Side-chain replacements in a nanobody against a DUF2769 protein

The target was a DUF2769 domain-containing protein from Methanomicrobiales: MDVFEETIQSLSGKSSVDKAAAIAEMHEKCPCPGCPTYNRCASEAKEKLFCINGRSFMCISDQKTCACPTCGLGQSVGLKNTSFCTRGSEMGQRYEHTIWGTSLLK

The starting binder was a 118-residue nanobody (VHH): QVQLQESGGGLVQPGGSLRLSCAASGFTSYFTVDSWVRQAPGEGREWVSYILWENGNTYYADSVKGRFTIARDNVKNTLYLLMDSLKSDDTAVYYCARHRFPEREISWGQGTQVTVSS

Folding the sequences together gives this model.
């Protein structure tokens, strides 16, 4: 098991309320607003924490320089993928690669 | 152990609609991906749609986008595929699958036949 899988296992052991609170805390600390790919549309919609919440609903379609490899929060939860705002969450990307051997979104 | 049972397949004319159901038993982790996959005679498996449990986000293959809808009823532990505007190319056996993290377990149903024929 890698760090992300341990993180998921720890979260799955929590009640629904406690898990939601942990995710909300990560959302507050998320540095995505400082990323070159982030934009005003996403800021006004309060979209961030794409690594957990999934790709941007409507605001981010074009990736610029991706800051995910240097994201401290992302490193602490053991993320292995990047480009979450355009390609989907870490869990979704792991599903696509594990089951299908390729990216399905795009 | 999770068990999945599909139902709702059948014969339908082009332009018709069907609703597939997938009843699941067993426990659910919070990080589960539920999906529909189809296989036409003599073809490999084709991904149709998936839904992420943690946020409810849905995703579709381009060939079905706008025509199919994946949904899940958490109370009944049942996955659905609502199929509209069916075409002959949609003829296949449809399987539901549940992928669970961090266990990396994949559970497959036995399939339900959908035949679209004029």
């Amino acid at each position: 098991m890698d760090v992300f899988e341990e993180t998921i296992q720890s979260l799955s052991g929590k009640s629904s309320v406690d898990k939601a609170a942990a995710i909300a805390e990560m959302h507050e600390k998320c540095p995505c607003p400082g990323c070159p790919t982030y934009n005003r549309c996403a800021s006004e919609a309060k979209e961030k924490l794409f690594c957990i919440n999934g790709r941007s609903f409507m605001c981010i379609s074009d990736q610029k320089t991706c800051a995910c490899p240097t994201c401290g929060l992302g490193q602490s939860v053991g993320l292995k993928n990047t480009s979450f705002c355009t390609r989907g969450s870490e869990m979704g990307q792991r599903y696509e690669h594990t089951i299908w051997g390729t990216s399905l979104l795009k | 152990q999770v068990q999945l049972q599909e139902s709702g397949g059948g014969l339908v004319q082009p332009g018709g609609s069907l609703r597939l159901s997938c009843a699941a038993s067993g426990f659910t982790s919070y990080f589960t991906v539920d999906s529909w996959v189809r296989q036409a005679p003599g073809e490999g498996r084709e991904w149709v749609s998936y839904i992420l449990w943690e946020n409810g986000n849905t995703y579709y293959a381009d060939s079905v986008k706008g025509r199919f809808t994946i949904a899940r009823d958490n109370v009944k532990n049942t996955l659905y595929l609502l199929m509209d505007s069916l075409k002959s190319d949609d003829t296949a056996v449809y399987y539901c699958a549940r992928h669970r993290f961090p266990e990396r377990e994949i559970s497959w149903g036995q399939g339900t036949q959908v035949t679209v024929s004029s």

The site was largely helical. One part came from the target's N-terminal region, including Glu5, Ile8, Leu11 and Lys19, and another ran from Met91 to Trp100, with loops supplying Asn53, Arg55, Leu104 and Leu105. All structures and outcomes here were computed rather than measured, and real binding may differ. Numbering is sequential along each chain and follows no antibody scheme. Each mutant was compared with the parent sequence, meaning the best design up to that point.

The first mutant combined Y30L in CDR1 with Y50D in CDR2, and was predicted to perform worse than the parent sequence. Binder Tyr30 had rested against target Lys19, while Tyr50 had contacted target Tyr95, Glu96 and Leu104 and hydrogen bonded to Glu96. The mutant gave no reliable complex. An aspartate near Glu96 could be repelled, but the two replacements could not be judged separately.

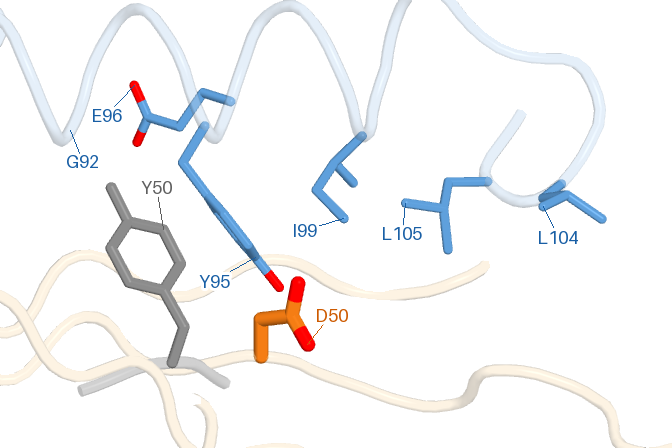
Y50D is shown near target Tyr95, Glu96 and Leu104, with the old side chain gray, the new one orange and target residues blue. Each close-up shows one of several predicted models, with close polar atoms joined by dashes; the description keeps to bonds found in a majority of the models.

The F31V mutant, modelled with the target, seemed a weaker binder. Phe31 in CDR1 had bridged target Ile8, Leu11 and Met91. Valine is also hydrophobic but was probably too short to span that patch, although its placement was too uncertain to confirm this.

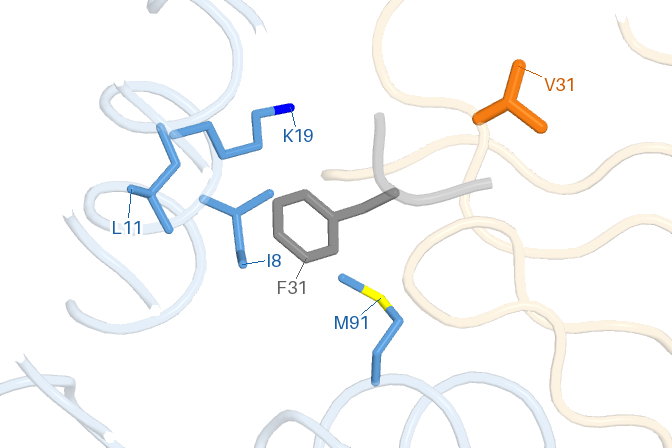
F31V is overlaid on the parent's pose beside target Ile8, Leu11, Lys19 and Met91.

The model estimated that Y50S diminished binding. Serine kept a hydroxyl but lacked the ring that had covered target Tyr95 and Leu104 and carried that hydroxyl out to Glu96. No dependable pose emerged, so the loss of reach was only a likely explanation.

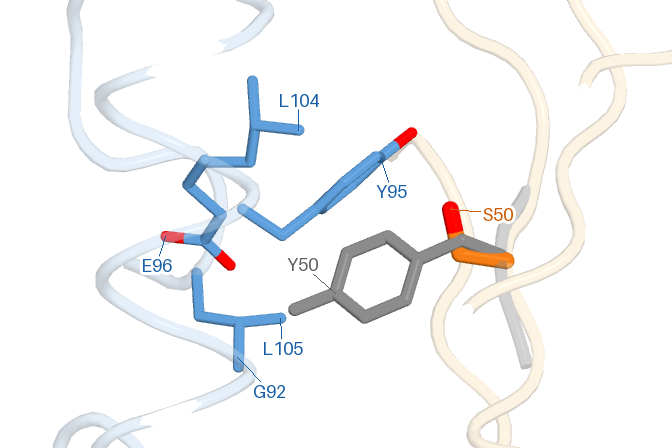
Y50S is overlaid on the parent's pose beside target Tyr95, Glu96 and Leu104.

For Y50I, the predicted effect on binding was unfavorable. Isoleucine offered hydrophobic bulk but no side-chain hydrogen bond to target Glu96, and the complex was again uncertain. Taken with serine, this suggested that neither a small hydroxyl group nor an aliphatic chain could stand in for tyrosine.

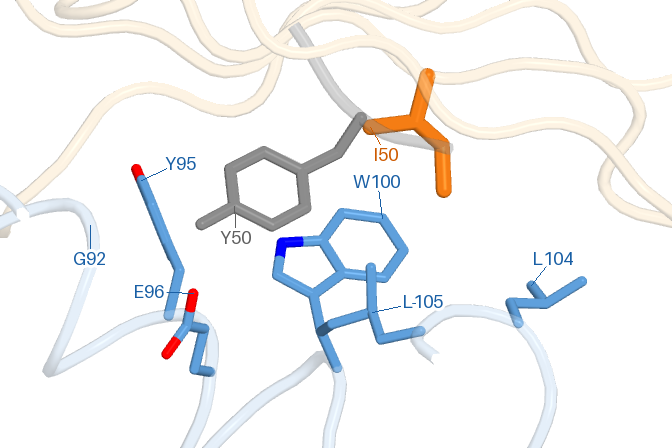
Y50I is shown with target Tyr95, Glu96, Trp100 and Leu104.

Against the target, the H99W form was predicted to perform far better than the parent sequence. His99 in CDR3 had lain against target Tyr95, Thr98 and Ile99, and tryptophan kept those contacts while also reaching Arg94. The larger, less polar indole probably covered this helical surface more fully, and its flat face is a good partner for an arginine side chain. H99W was carried forward.

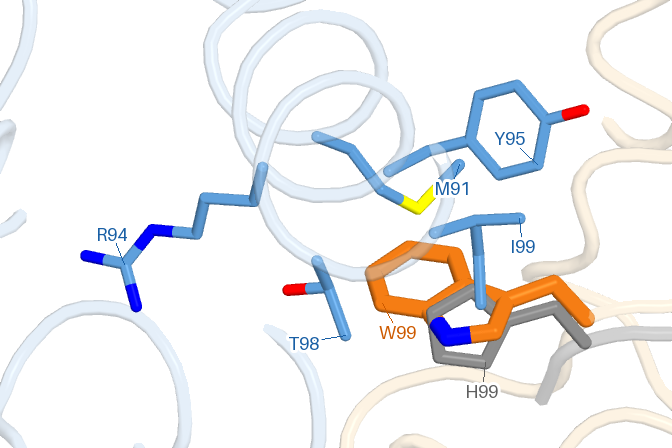
H99W is shown with target Met91, Arg94, Tyr95, Thr98 and Ile99.

In the model, the V33E mutant appeared to be a much weaker binder. Val33 in CDR1 had sat against target Tyr95, whereas the glutamate version could not be placed with confidence. Burying a charge beside that ring would plausibly cost hydration with little in return.

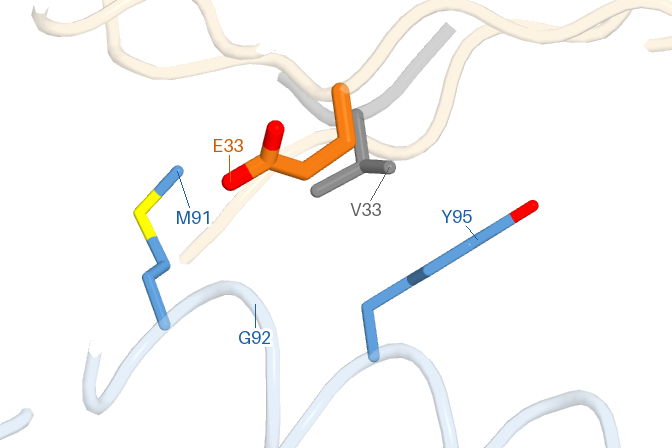
V33E is shown beside target Met91, Gly92 and Tyr95.

S35W was estimated to diminish binding sharply. Ser35 in CDR1 had hydrogen bonded to target Tyr95. Tryptophan removed the hydroxyl and may have been too bulky for the space, though there was no trustworthy structure in which to check.

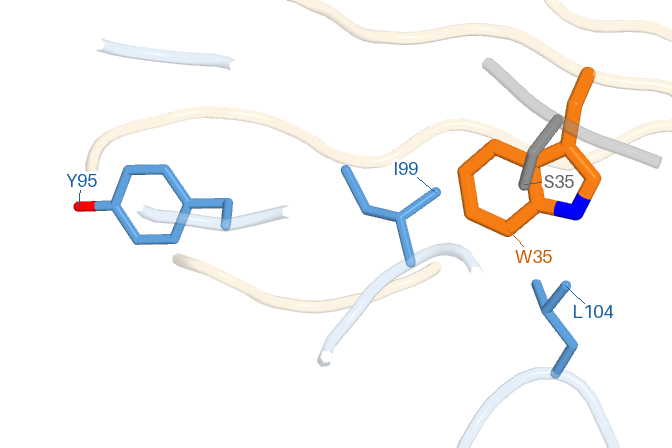
S35W is shown with target Tyr95, Ile99 and Leu104.

Pairing Y50S with W99F had a strongly unfavorable effect on computed binding. In the parent sequence, Tyr50 had contacted target Tyr95 and hydrogen bonded to Glu96, while Trp99 had covered target Arg94, Tyr95, Thr98 and Ile99. Both replacements shrank side chains facing the same helix, and no convincing complex remained.

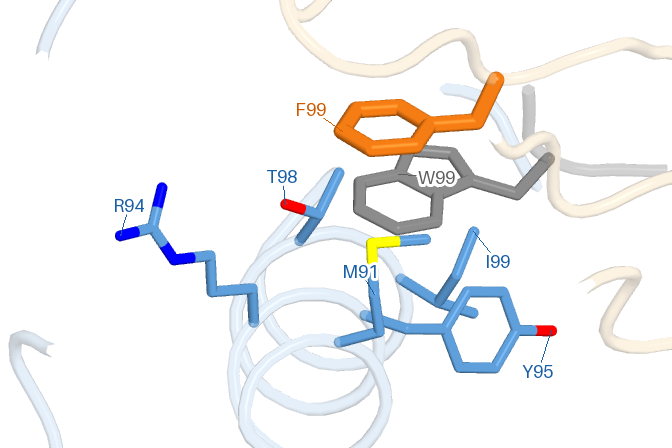
The W99F replacement of the double mutant is shown with target Arg94, Tyr95, Thr98 and Ile99.

W99F alone was predicted to perform worse than the parent sequence. Phenylalanine retained target Tyr95, Thr98 and Ile99 but, like histidine, missed Arg94. Elsewhere, binder Arg104 gained a salt bridge to target Asp2 and approached the like-charged Arg94. The drop was smaller than in the double mutant, implying that Y50S had added to the damage there.

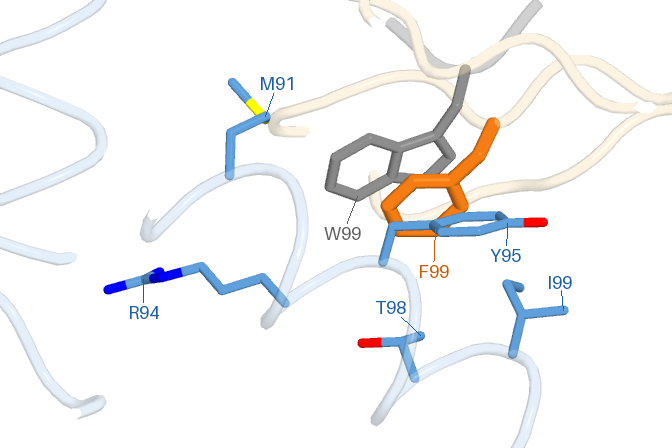
W99F is shown with target Met91, Arg94, Tyr95, Thr98 and Ile99.

The modelled T32W mutant looked like a much weaker binder. Thr32 in CDR1 had only grazed target Met91, and tryptophan found no consistent partner. Its neighbors changed, however: binder Phe31 lost target Leu11 and Lys19, while binder Tyr30 picked up Ser12. The bulky ring may have rearranged the loop, which would explain how a residue with so little contact could matter.

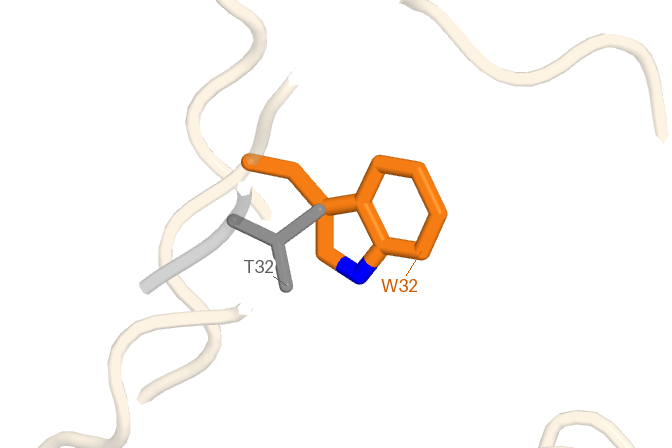
T32W is shown with no target residue close enough to be drawn.

The model estimated that Y30S and R104K together boosted binding. In CDR1, Ser30 hydrogen bonded to target Lys19 where tyrosine had simply leaned on it, and binder Glu54 gained packing and a salt bridge with the same lysine. In CDR3, Lys104 preserved the salt bridge that arginine had made to target Glu5. The smaller serine may have made room for polar partners around Lys19, but neither replacement was tested alone. Both entered the parent sequence.

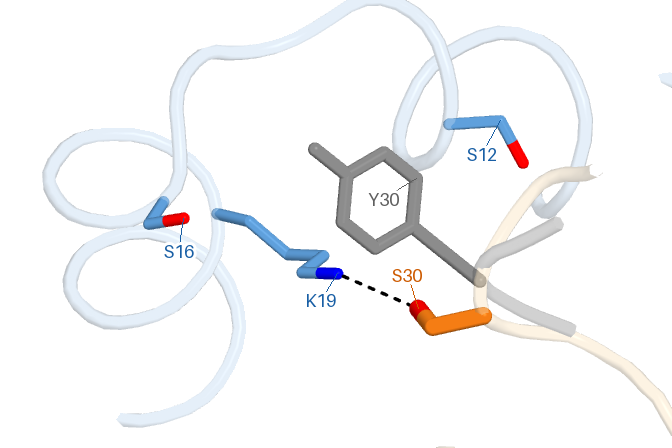
Y30S is shown beside target Ser12, Ser16 and Lys19.

The predicted effect of L52S on binding was unfavorable. Leu52 in CDR2 had brushed target Asn53, Ser89, Met91 and Gly92, and serine kept only faint contact with Ser89 and Met91. Binder Glu54 also stopped packing against target Lys19. Leucine perhaps filled space and supported its loop more than those light contacts suggested.

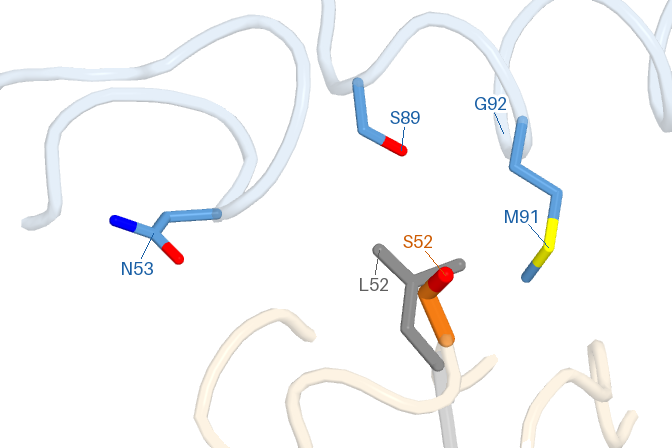
L52S is shown with target Asn53, Ser89, Met91 and Gly92.

The P102L form was expected to bind less well than the parent sequence. Pro102 in CDR3 had rested on target Glu5, and leucine met Ile8 and Gln9 instead. Binder Asn55 gained a hydrogen bond to the backbone of target Ile52, but target Lys19 lost its hydrogen bond with Ser30 and its packing with Glu54. Such distant changes suggested that the rigid proline helped set how the whole nanobody sat.

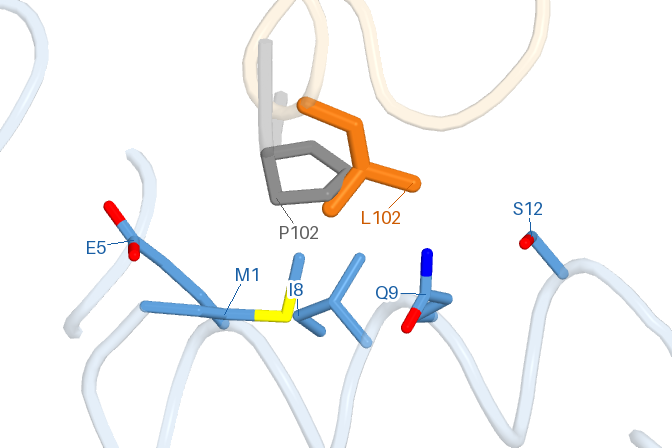
P102L is shown with target Met1, Glu5, Ile8, Gln9 and Ser12.

The Y59N mutant, modelled in the complex, seemed a stronger binder. Tyr59 in CDR2 had lain against target Arg55 and Leu105 and hydrogen bonded to the Arg55 backbone. Asparagine still touched Leu105 and made its own hydrogen bond to Arg55. New packing appeared between binder Val33, Trp47 and Tyr50 and target Met91, Leu105 and Gly92, respectively, so the shorter side chain may have let the surfaces settle closer. Y59N was kept.

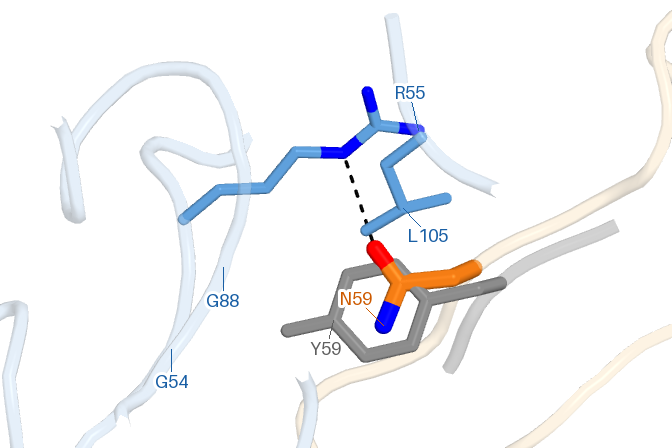
Y59N is shown with target Gly54, Arg55, Gly88 and Leu105.

W99Q was estimated to reduce binding greatly. Where tryptophan had spanned target Arg94, Tyr95, Thr98 and Ile99, glutamine only skimmed Tyr95. Binder Trp47 also lost target Leu105, and binder Pro102 lost Met1. Binder Lys65 was no longer near the like-charged target Arg55, but any relief apparently counted for little beside the lost packing.

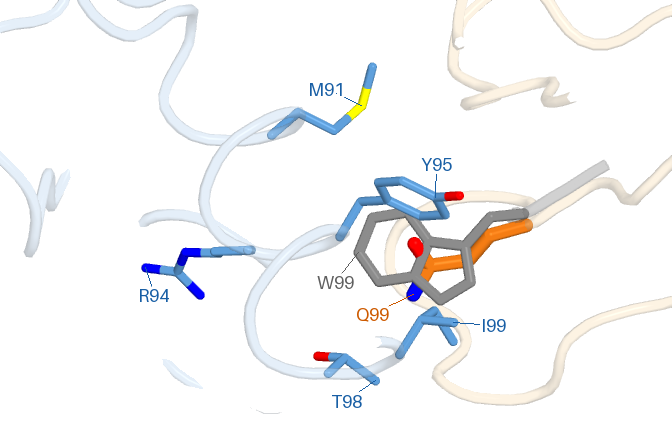
W99Q is shown with target Met91, Arg94, Tyr95, Thr98 and Ile99.

For S35A, the computed effect on binding was strongly unfavorable. Alanine removed only the hydroxyl that had bonded to target Tyr95, yet the model no longer settled on a reliable complex. Since a small replacement and a large one both fared badly here, the missing hydrogen bond was a better common explanation than crowding.

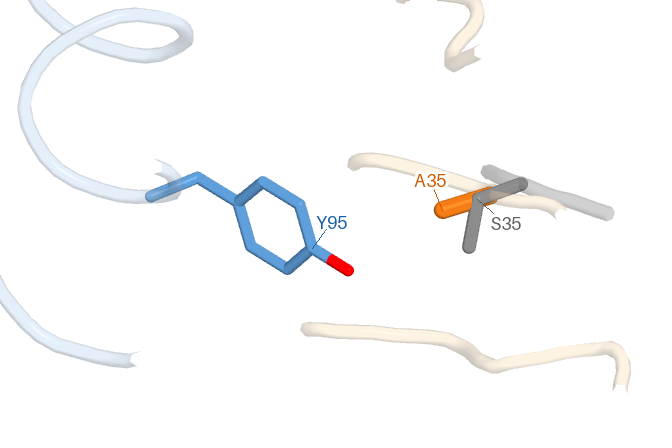
S35A is shown beside target Tyr95.

The best design carried Y30S, Y59N, H99W and R104K, and was predicted to bind far better than the start, with a confidently modelled interface: QVQLQESGGGLVQPGGSLRLSCAASGFTSSFTVDSWVRQAPGEGREWVSYILWENGNTNYADSVKGRFTIARDNVKNTLYLLMDSLKSDDTAVYYCARWRFPEKEISWGQGTQVTVSS

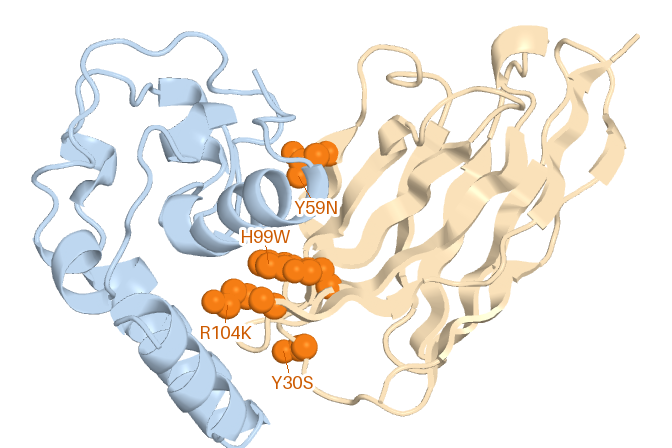
The whole final complex is shown with the target pale blue, the binder pale orange and the side chains that differ from the start as orange spheres.

Overall, the predictions favored a binder that closely surrounded target Tyr95 and its helix. That meant tryptophan at binder position 99, which reached target Arg94 where histidine, phenylalanine and glutamine did not, serine at 35 to hydrogen bond with Tyr95, a compact nonpolar valine at 33, and tyrosine at 50 for both packing and a hydrogen bond to Glu96. Binder Phe31 linked this area to the hydrophobic patch at target Ile8 and Leu11. Framework Val37, Arg45 and Trp47 contacted target Trp100, although they were never varied.

Around that core, the predictions favored modest polar side chains near the target's charges: binder Asn59 by Arg55 and, tested only as a pair, Ser30 by Lys19 with Lys104 by Glu5. They also favored keeping binder Leu52 and Pro102. They disfavored smaller side chains at 31, 50 and 99, a negative charge at 33, a bulky ring at 32, and loss of the hydroxyl at 35.